# Antibody mutations at the surface of fatty acid binding protein 7

The binder, an antibody Fv, covers a helical stretch and the neighbouring loops and strands of fatty acid binding protein 7, brain, b, from Characoidei. This surface mixes hydrophobic, polar and charged side chains.

Target sequence: MDALCGSWKMVKSENVDDYLKALGHDDELRQIGNIVKPMITISQDGDTVVVKTETSVKSSESSFILGQELDHTTIDNRNCKSVVYVDEGQLVHVQKWDGNVTTITREVKDGQMIVTLTFEDAVAVCAYDRV

Starting Fv: VH: EVQLVESGGGLIQPGGSLRLSCAASGFTFSFSWMSWVRQAPGKGLEWVSVIQSTGKTNYADSVKGRFTISRDNSKNTLYLQMNSLRAEDTAVYYCARQLFDFFSYWGQGTLVTVSS VL: DIQMTQSPSSVSASVGDRVTITCRASQGIDAYIAWYQQKPGKAPKLLIYANTILSSGVPSRFSGSGSGTDFTLTISSLQPEDFATYYCQQDYGTPRTTFGPGTKVDIK

Predicted starting complex, target first:
């Protein structure tokens, strides 16, 4: 967890369009999703993890208590139940909505934060450099 | 193709009620925030109300307590219930898809005239 | 609510002219401003979002600039189809958004 804390800027992404399409997003949202390069700031105080996401079109901040399910409106406007927990050095975020489940994992690999987003057969991978 | 089609406008006396509808297609309605924006004849744009994907609502002060925004995601339809109408509510009412926080698509508008 | 003002309220211009429209917010709004074009009898059309990003299909003669409280829409070479009213919108104070009063661009 400590390695993930700090500010990170996206430098590379793969298959984000496929992931967003699988979630059910239309062409207009997907076009914006393909061009934004978010900055993510992660902080932790005890069992509370705060994730701030900043893009050119919208910013959001969400607080999670590790292991506790809570209501969460995502930056792409989905109304989810979210659970965030640590597993083998990865920060795992599970989002459930309307009978669907998507999983977002965050880990530090070779000095970068690697974010993997999985929904059904779609897998997106995003690399972030520490700022 | 995105389409937003408003209906339900018309002539009503002050104190009356109208319900506007907006039929949406061509985008993921249930993920979208939806707004009503109005324009009085010869005047500028005025935001009226928004309903979030969560169902949470906000209103401009000029309509708060008189107007109720709602949505039916199973029908891809946005509604505006307008009660206690006043002459100053006379306007073209636009249904707008809110993408993030800006209005990417607009309907053609429906005219509401409040006159004795 | 965040108040938006626009200047000028109207401008008369000829085809080929450079037209500049200014929008001012009552507080800092970062880059969270959008611009709309409206022709008589038509719905508004999104031109620019996030201050500088052109909406799909918008000609490159349109551009947005500015920061903080002061923002500018520029039409580099006015075309016959550009005679319209232009509105700015802050989307910083979401969900409570506000529009500027509009700037009418007329034929000289």
């Amino acid at each position: 967890m400590d390695a993930l804390c700090g500010s990170w800027k996206m430098v590379k992404s793969e298959n984000v369009d496929d992931y967003l399409k699988a979630l059910g997003h239309d062409d207009e949202l997907r076009q914006i999703g393909n061009i934004v390069k978010p900055m993510i700031t992660i902080s932790q105080d005890g069992d509370t993890v705060v994730v701030k996401t900043e893009t050119s079109v919208k910013s959001s901040e969400s607080s999670f208590i590790l292991g506790q399910e809570l209501d969460h409106t995502t930056i792409d406007n989905r109304n989810c139940k979210s659970v965030v927990y640590v597993d083998e050095g990865q920060l795992v975020h599970v989002q459930k909505w309307d009978g669907n489940v998507t999983t977002i994992t965050r880990e530090v690999k070779d000095g970068q934060m690697i974010v993997t987003l999985t929904f059904e057969d779609a897998v997106a991978v995003c690399a972030y450099d520490r700022v | 193709e995105v389409q937003l089609v408003e209906s339900g406008g018309g002539l009503i006396q002050p104190g009356g009620s109208l319900r506007l509808s907006c039929a949406a297609s061509g985008f993921t309605f249930s993920f979208s925030w939806m707004s009503w924006v109005r324009q009085a004849p010869g005047k500028g744009l005025e935001w009226v109300s928004v309903i979030q994907s969560t169902g949470k609502t906000n209103y401009a002060d000029s309509v708060k307590g008189r107007f109720t925004i709602s949505r039916d995601n199973s029908k891809n339809t946005l509604y505006l219930q307008m009660n206690s109408l006043r002459a100053e509510d006379t306007a073209v009412y636009y249904c707008a898809r809110q993408l993030f926080d800006f209005f990417s698509y607009w309907g053609q508008g429906t005219l509401v005239t409040v006159s004795s | 609510d965040i108040q938006m003002t626009q200047s000028p309220s109207s401008v008369s211009a000829s085809v080929g002219d450079r037209v500049t429209i200014t929008c001012r917010a009552s507080q800092g709004i970062d880059a969270y401003i959008a611009w709309y074009q409206q022709k008589p009898g038509k719905a508004p059309k999104l031109l620019i979002y996030a201050n500088t990003i052109l909406s799909s299909g918008v000609p490159s003669r349109f551009s947005g600039s500015g920061s903080g409280t002061d923002f500018t829409l520029t039409i580099s070479s006015l075309q016959p189809e550009d005679f319209a009213t232009y509105y700015c919108q802050q989307d910083y104070g979401t969900p409570r958004t506000t529009f500027g009063p509009g700037t009418k661009v007329d034929i000289k």

Numbering is sequential along each chain and follows no antibody scheme. Structures and outcomes alike come from computational prediction, with nothing measured in the lab. Each round mutates the template, the best design so far, at several positions, so individual contributions can only be inferred.

## Round 1

Heavy-chain T54->D, F100->M and Y105->I bring a predicted gain in complex formation.

Heavy-chain D54 trades packing against target T73 and N79 for a hydrogen bond to T73. Heavy-chain M100 keeps target V57 and K58 but loses I32, while heavy-chain I105 still meets target E28. Elsewhere, heavy-chain W33 gains a hydrogen bond to target N77, and light-chain I53 reaches target I35. These additions may outweigh the lost packing. All three mutations enter the template.

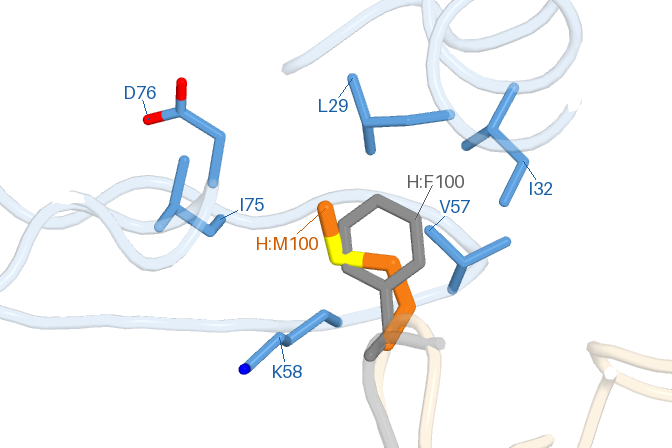
Heavy-chain F100->M, old side chain gray and new orange, with target I32, V57 and K58 in blue. These views use one predicted model apiece and draw its polar contacts as dashes; the text follows the consensus of the predictions, so the two can differ.

## Round 2

The short version for heavy-chain R97->M and S104->F: much worse predicted binding.

In the template, heavy-chain R97 forms salt bridges with target D26 and E28, and heavy-chain S104 hydrogen-bonds to that glutamate. The variant cannot be placed reliably, but two hydrophobic replacements plausibly leave this acidic patch short of partners. The template stands.

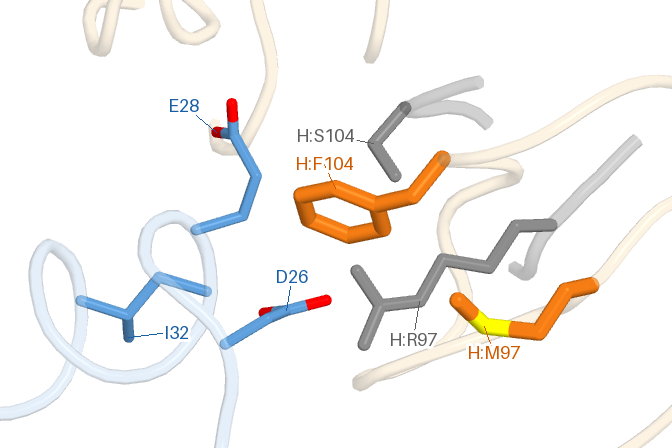
Heavy-chain R97->M and S104->F beside target D26, E28 and I32.

## Round 3

With heavy-chain F27->Y and T28->A plus light-chain Y32->T, the modelled hold on the target is far looser than the template's.

Heavy-chain F27 normally rests against target D26, and heavy-chain T28 hydrogen-bonds to the target G24 backbone. Light-chain Y32 lies across target S56 and V57, bonding to S59 and the T55 backbone. The new geometry is uncertain, though alanine lacks a hydroxyl and threonine lacks tyrosine's reach. Nothing is kept.

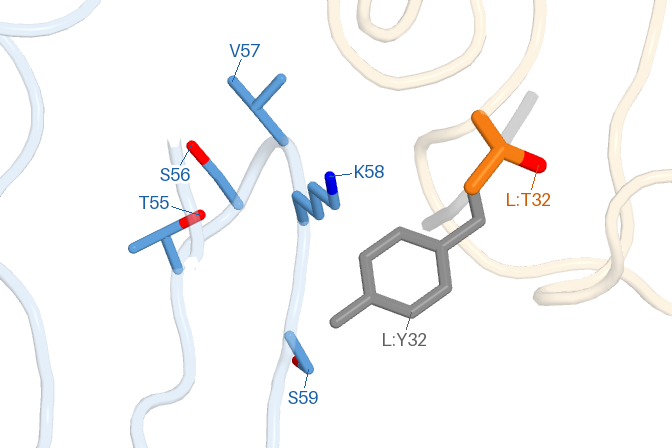
Light-chain Y32->T with target residues T55 to S59.

## Round 4

Heavy-chain S53->F with light-chain Y32->P and I53->V yields a predicted binder far looser than the template.

No dependable structure emerges. Phenylalanine may crowd the spot where heavy-chain S53 bonds to the target N77 backbone. Proline cannot reproduce tyrosine's hydrogen bonds to target T55 and S59, and valine shortens the side chain touching target I35. The template is unchanged.

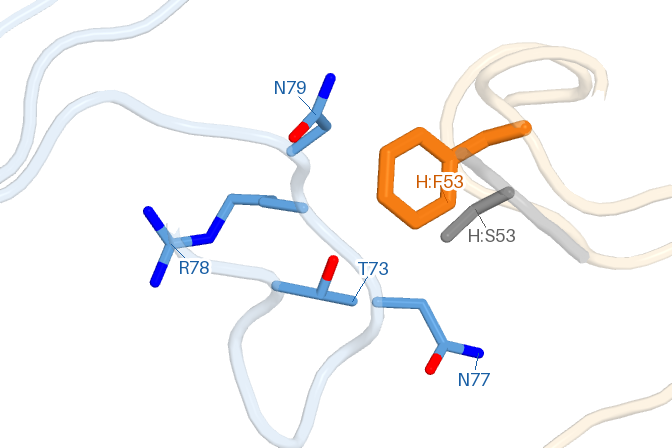
Heavy-chain S53->F near target T73, N77, R78 and N79.

## Round 5

Consider heavy-chain W33->D and I105->Y. Relative to the template, predicted affinity is raised.

Heavy-chain D33 hydrogen-bonds to target N77 just as tryptophan does, suggesting that this polar site needs no large ring. The restored heavy-chain Y105 takes over isoleucine's contact with target E28, and heavy-chain F31 picks up target W97. Both mutations carry forward.

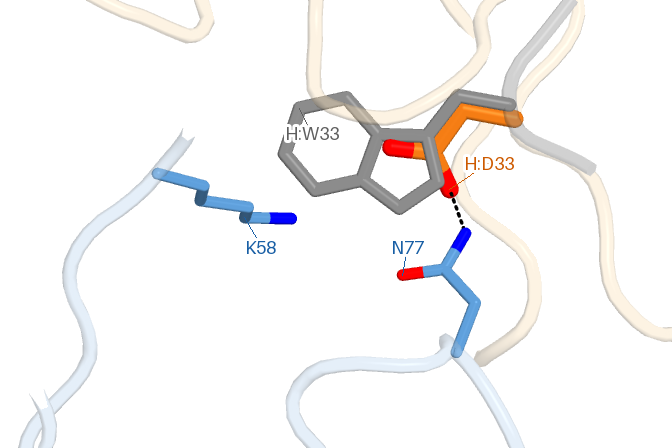
Heavy-chain W33->D with target K58 and N77.

## Round 6

For heavy-chain S53->T and D54->N against the template, the computed outcome is positive for binding.

Like serine, heavy-chain T53 sits against target N77 and bonds to its backbone. Heavy-chain position 54 only grazes target T73 and N79, before and after. The contacts do not explain the gain. Both mutations join the template.

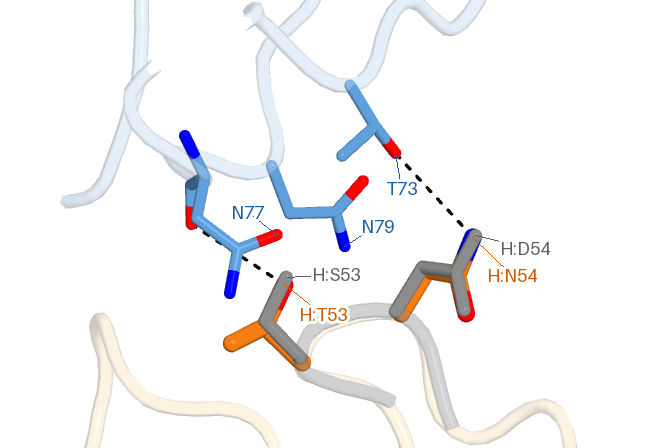
Heavy-chain S53->T and D54->N beside target T73, N77 and N79.

## Round 7

Heavy-chain T28->V and N54->D with light-chain Y32->F bring a predicted loss in complex formation.

Heavy-chain V28 loses the hydrogen bond to target G24, while heavy-chain position 54 stays marginal. Light-chain F32 retains only target V57, giving up the bonds to T55 and S59 and the packing against S56 and K58. The salt bridge from heavy-chain D101 to target K58 also disappears. The two deleted hydroxyls are plausible causes, and the template stays.

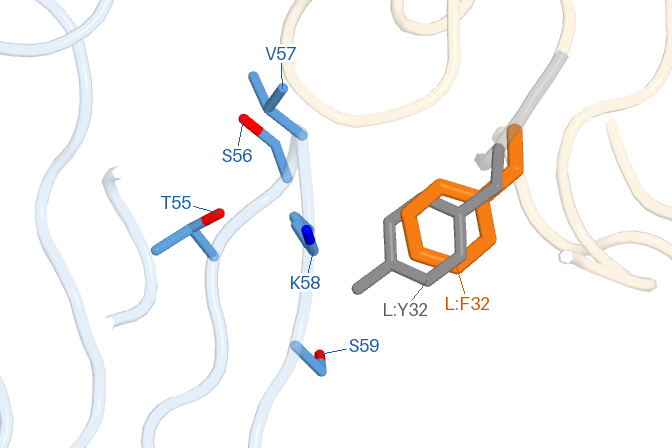
Light-chain Y32->F alongside target residues T55 to S59.

## Round 8

The short version for heavy-chain D33->E, L99->K and D101->N: binding is expected to be much worse.

The modelled complex is unreliable, so only the old contacts offer clues. Lysine puts a charge where heavy-chain L99 nestles against target E28, L29 and I32, a largely hydrophobic spot. Asparagine removes the charge paired with target K58, and glutamate lengthens the side chain bonded to target N77. None is adopted.

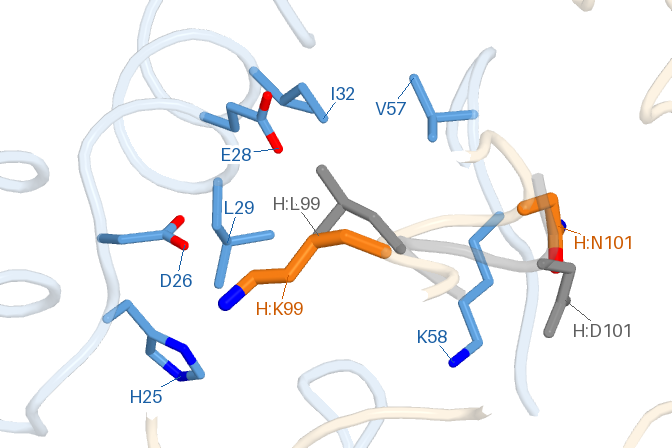
Heavy-chain L99->K and D101->N with target E28, L29, I32 and K58.

## Round 9

Judged against the template, the variant with heavy-chain T28->P and light-chain Y49->V has a looser predicted hold.

Proline exchanges the hydrogen bond to target G24 for packing against D26. Light-chain V49, a framework residue, loses tyrosine's contacts with target I32 and V57, presumably because it is too short. Heavy-chain D101 also releases target K58. New hydrogen bonds to target D26, E28 and Q31 apparently fail to compensate, and the template remains.

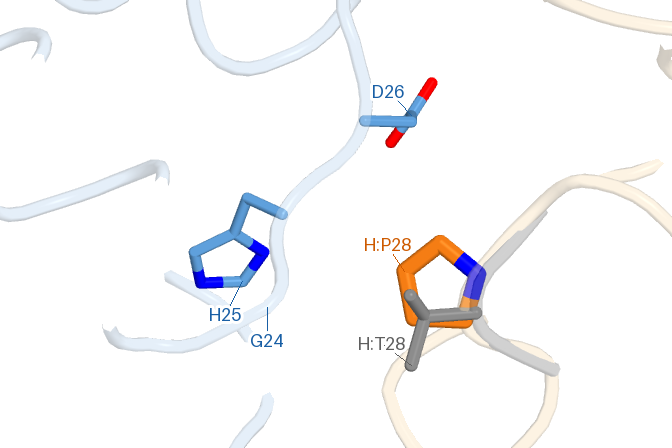
Heavy-chain T28->P near target G24, H25 and D26.

## Round 10

Heavy-chain S32->H, R97->L and F102->W, applied to the template, yield a binder modelled as looser.

Heavy-chain H32 stays peripheral, and heavy-chain W102 adds target V57 to the existing I32 contact. Heavy-chain L97, however, forfeits the salt bridge to target D26, a likely cost. Heavy-chain D101 and Y105 also lose their packing against target K58 and E28, respectively. The mutations are dropped.

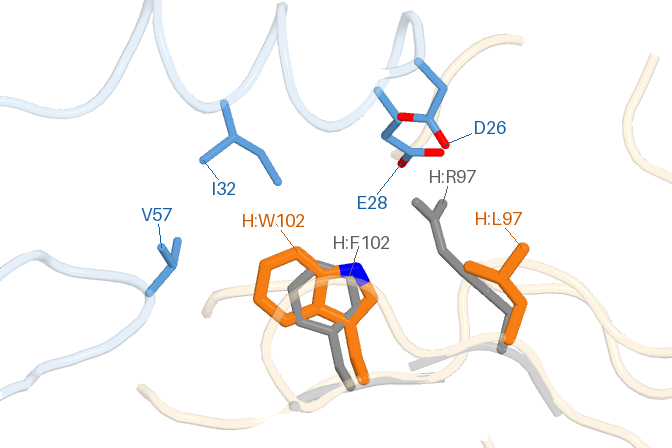
Heavy-chain F102->W and R97->L with target D26, E28, I32 and V57.

## Round 11

Consider heavy-chain F31->I, T53->H and R97->N. Predicted affinity falls far below the template's.

Heavy-chain F31 ordinarily covers target G24, H25 and R78, which isoleucine may be unable to span. Histidine may be too bulky beside target N77, and asparagine cannot form arginine's salt bridge to target D26. With no trustworthy structure for the variant, these readings are tentative. The template holds.

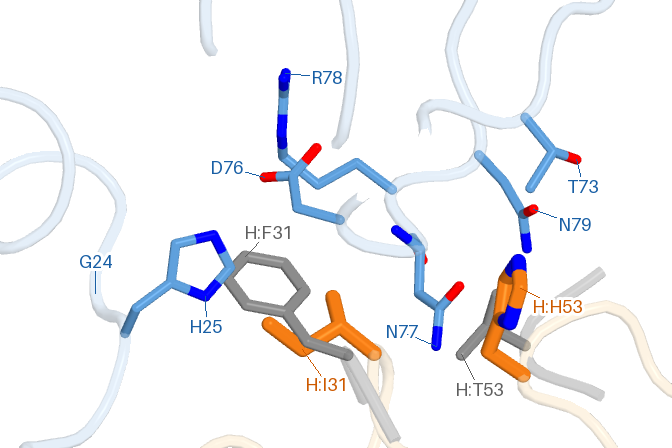
Heavy-chain F31->I and T53->H among target G24, H25, N77, R78 and N79.

## Round 12

For heavy-chain M100->F with light-chain I33->L and S55->R, the computed effect on binding is positive.

Light-chain R55 lies against target E28 and forms a salt bridge with it, where serine has no lasting contact. The restored heavy-chain F100 swaps target L29 for I32 while keeping V57 and K58. Light-chain position 33 stays off the interface. Heavy-chain T53 and Y105 gain hydrogen bonds to target N79 and D26, respectively, although some packing elsewhere is lost. The new charge pair is an attractive explanation but is not tested alone. All three mutations enter the template.

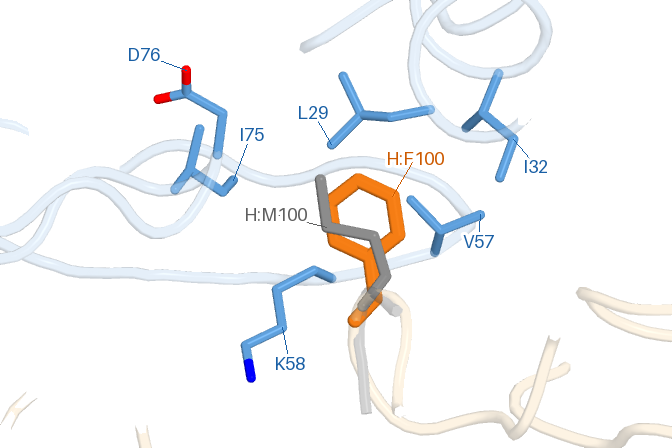
Heavy-chain M100->F with target L29, I32, V57 and K58.

## Round 13

Heavy-chain D33->E and light-chain Y49->F bring a predicted loss in complex formation.

The longer heavy-chain E33 leaves target N77 for a salt bridge with K58, and heavy-chain T53 loses a hydrogen bond to target N79. Light-chain F49 preserves the contacts with target I32 and V57, while bonds around target D26 and E28 rearrange. Poorer bonding to the two asparagines may outweigh the added salt bridge. Neither mutation is kept.

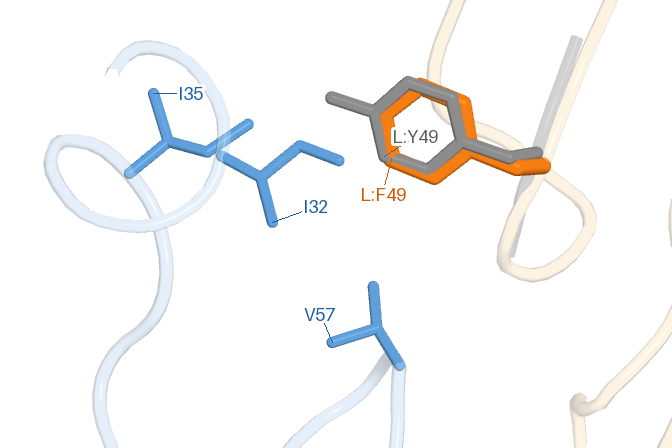
Light-chain Y49->F beside target I32, I35 and V57.

## Round 14

The short version for heavy-chain F100->E and F102->Y: much worse predicted binding.

Both positions keep target V57 but lose I32. Heavy-chain E100 pairs with target K58 as heavy-chain D101 lets go, so that salt bridge merely changes hands. More polar side chains probably suit the hydrophobic surface around target I32 poorly. The template is retained.

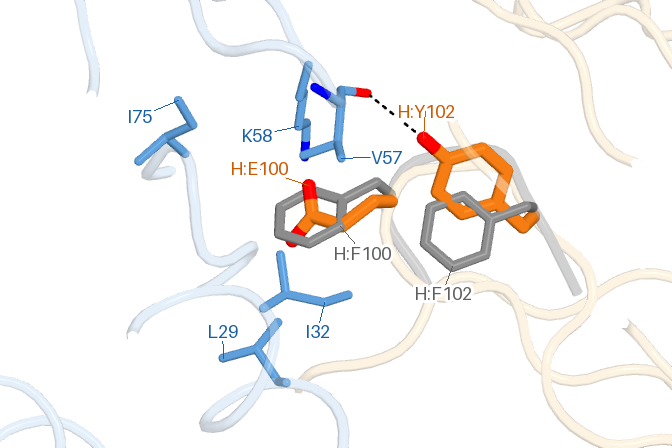
Heavy-chain F100->E and F102->Y near target I32, V57 and K58.

## Round 15

With heavy-chain T53->D and F100->V, the modelled hold is far looser than the template's.

The variant's position on the target is uncertain. Aspartate lacks the hydroxyl that threonine offers to target N77 and N79, and valine is probably too small to span target I32, V57 and K58. Neither mutation carries forward.

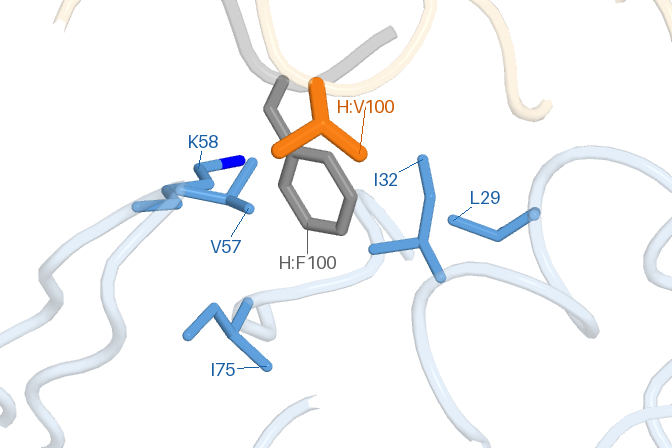
Heavy-chain F100->V with target L29, I32, V57 and K58.

## The resulting design

The round 12 design is the best overall, with predicted binding far better than the starting Fv's. Its net mutations are heavy-chain W33->D, S53->T and T54->N, and light-chain I33->L and S55->R.

Final Fv: VH: EVQLVESGGGLIQPGGSLRLSCAASGFTFSFSDMSWVRQAPGKGLEWVSVIQTNGKTNYADSVKGRFTISRDNSKNTLYLQMNSLRAEDTAVYYCARQLFDFFSYWGQGTLVTVSS VL: DIQMTQSPSSVSASVGDRVTITCRASQGIDAYLAWYQQKPGKAPKLLIYANTILRSGVPSRFSGSGSGTDFTLTISSLQPEDFATYYCQQDYGTPRTTFGPGTKVDIK

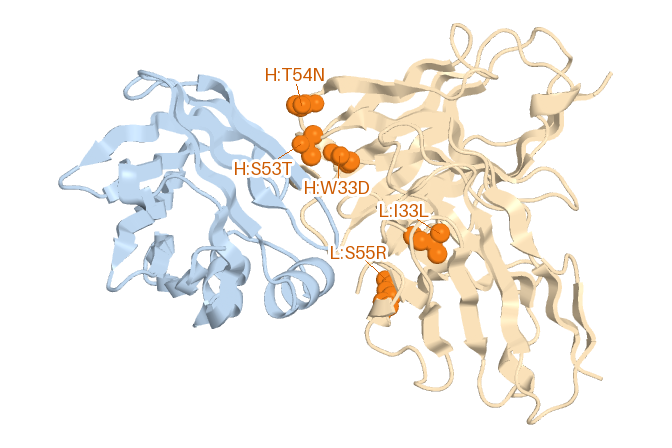
The final complex, with the target pale blue, the binder pale orange and side chains that differ from the start as orange spheres.

## What this target wants from a binder

The predictions favor a hydrophobic centre flanked by matched charges. Heavy-chain L99, F100 and F102 and light-chain Y49 and I53 together cover target L29, I32, I35 and V57, and methionine also appears acceptable at heavy-chain position 100. Around them, heavy-chain R97 pairs with target D26, light-chain R55 with target E28, and heavy-chain D101 with target K58.

At the edges, they favor compact hydrogen-bonding side chains: heavy-chain T28 for target G24, and heavy-chain D33 and T53 for the target's N77 and N79 region. Aromatic rings complete the rim, with heavy-chain F31 over target H25 and R78, heavy-chain F27 and Y105 beside target D26, and light-chain Y32 against target V57 and bonded to S59.

Although no mutation is tested alone, the predictions argue against removing heavy-chain R97, replacing heavy-chain T28 or light-chain Y32, placing a ring at heavy-chain position 53, lengthening heavy-chain D33 to glutamate, and putting charged or much smaller side chains in the hydrophobic centre.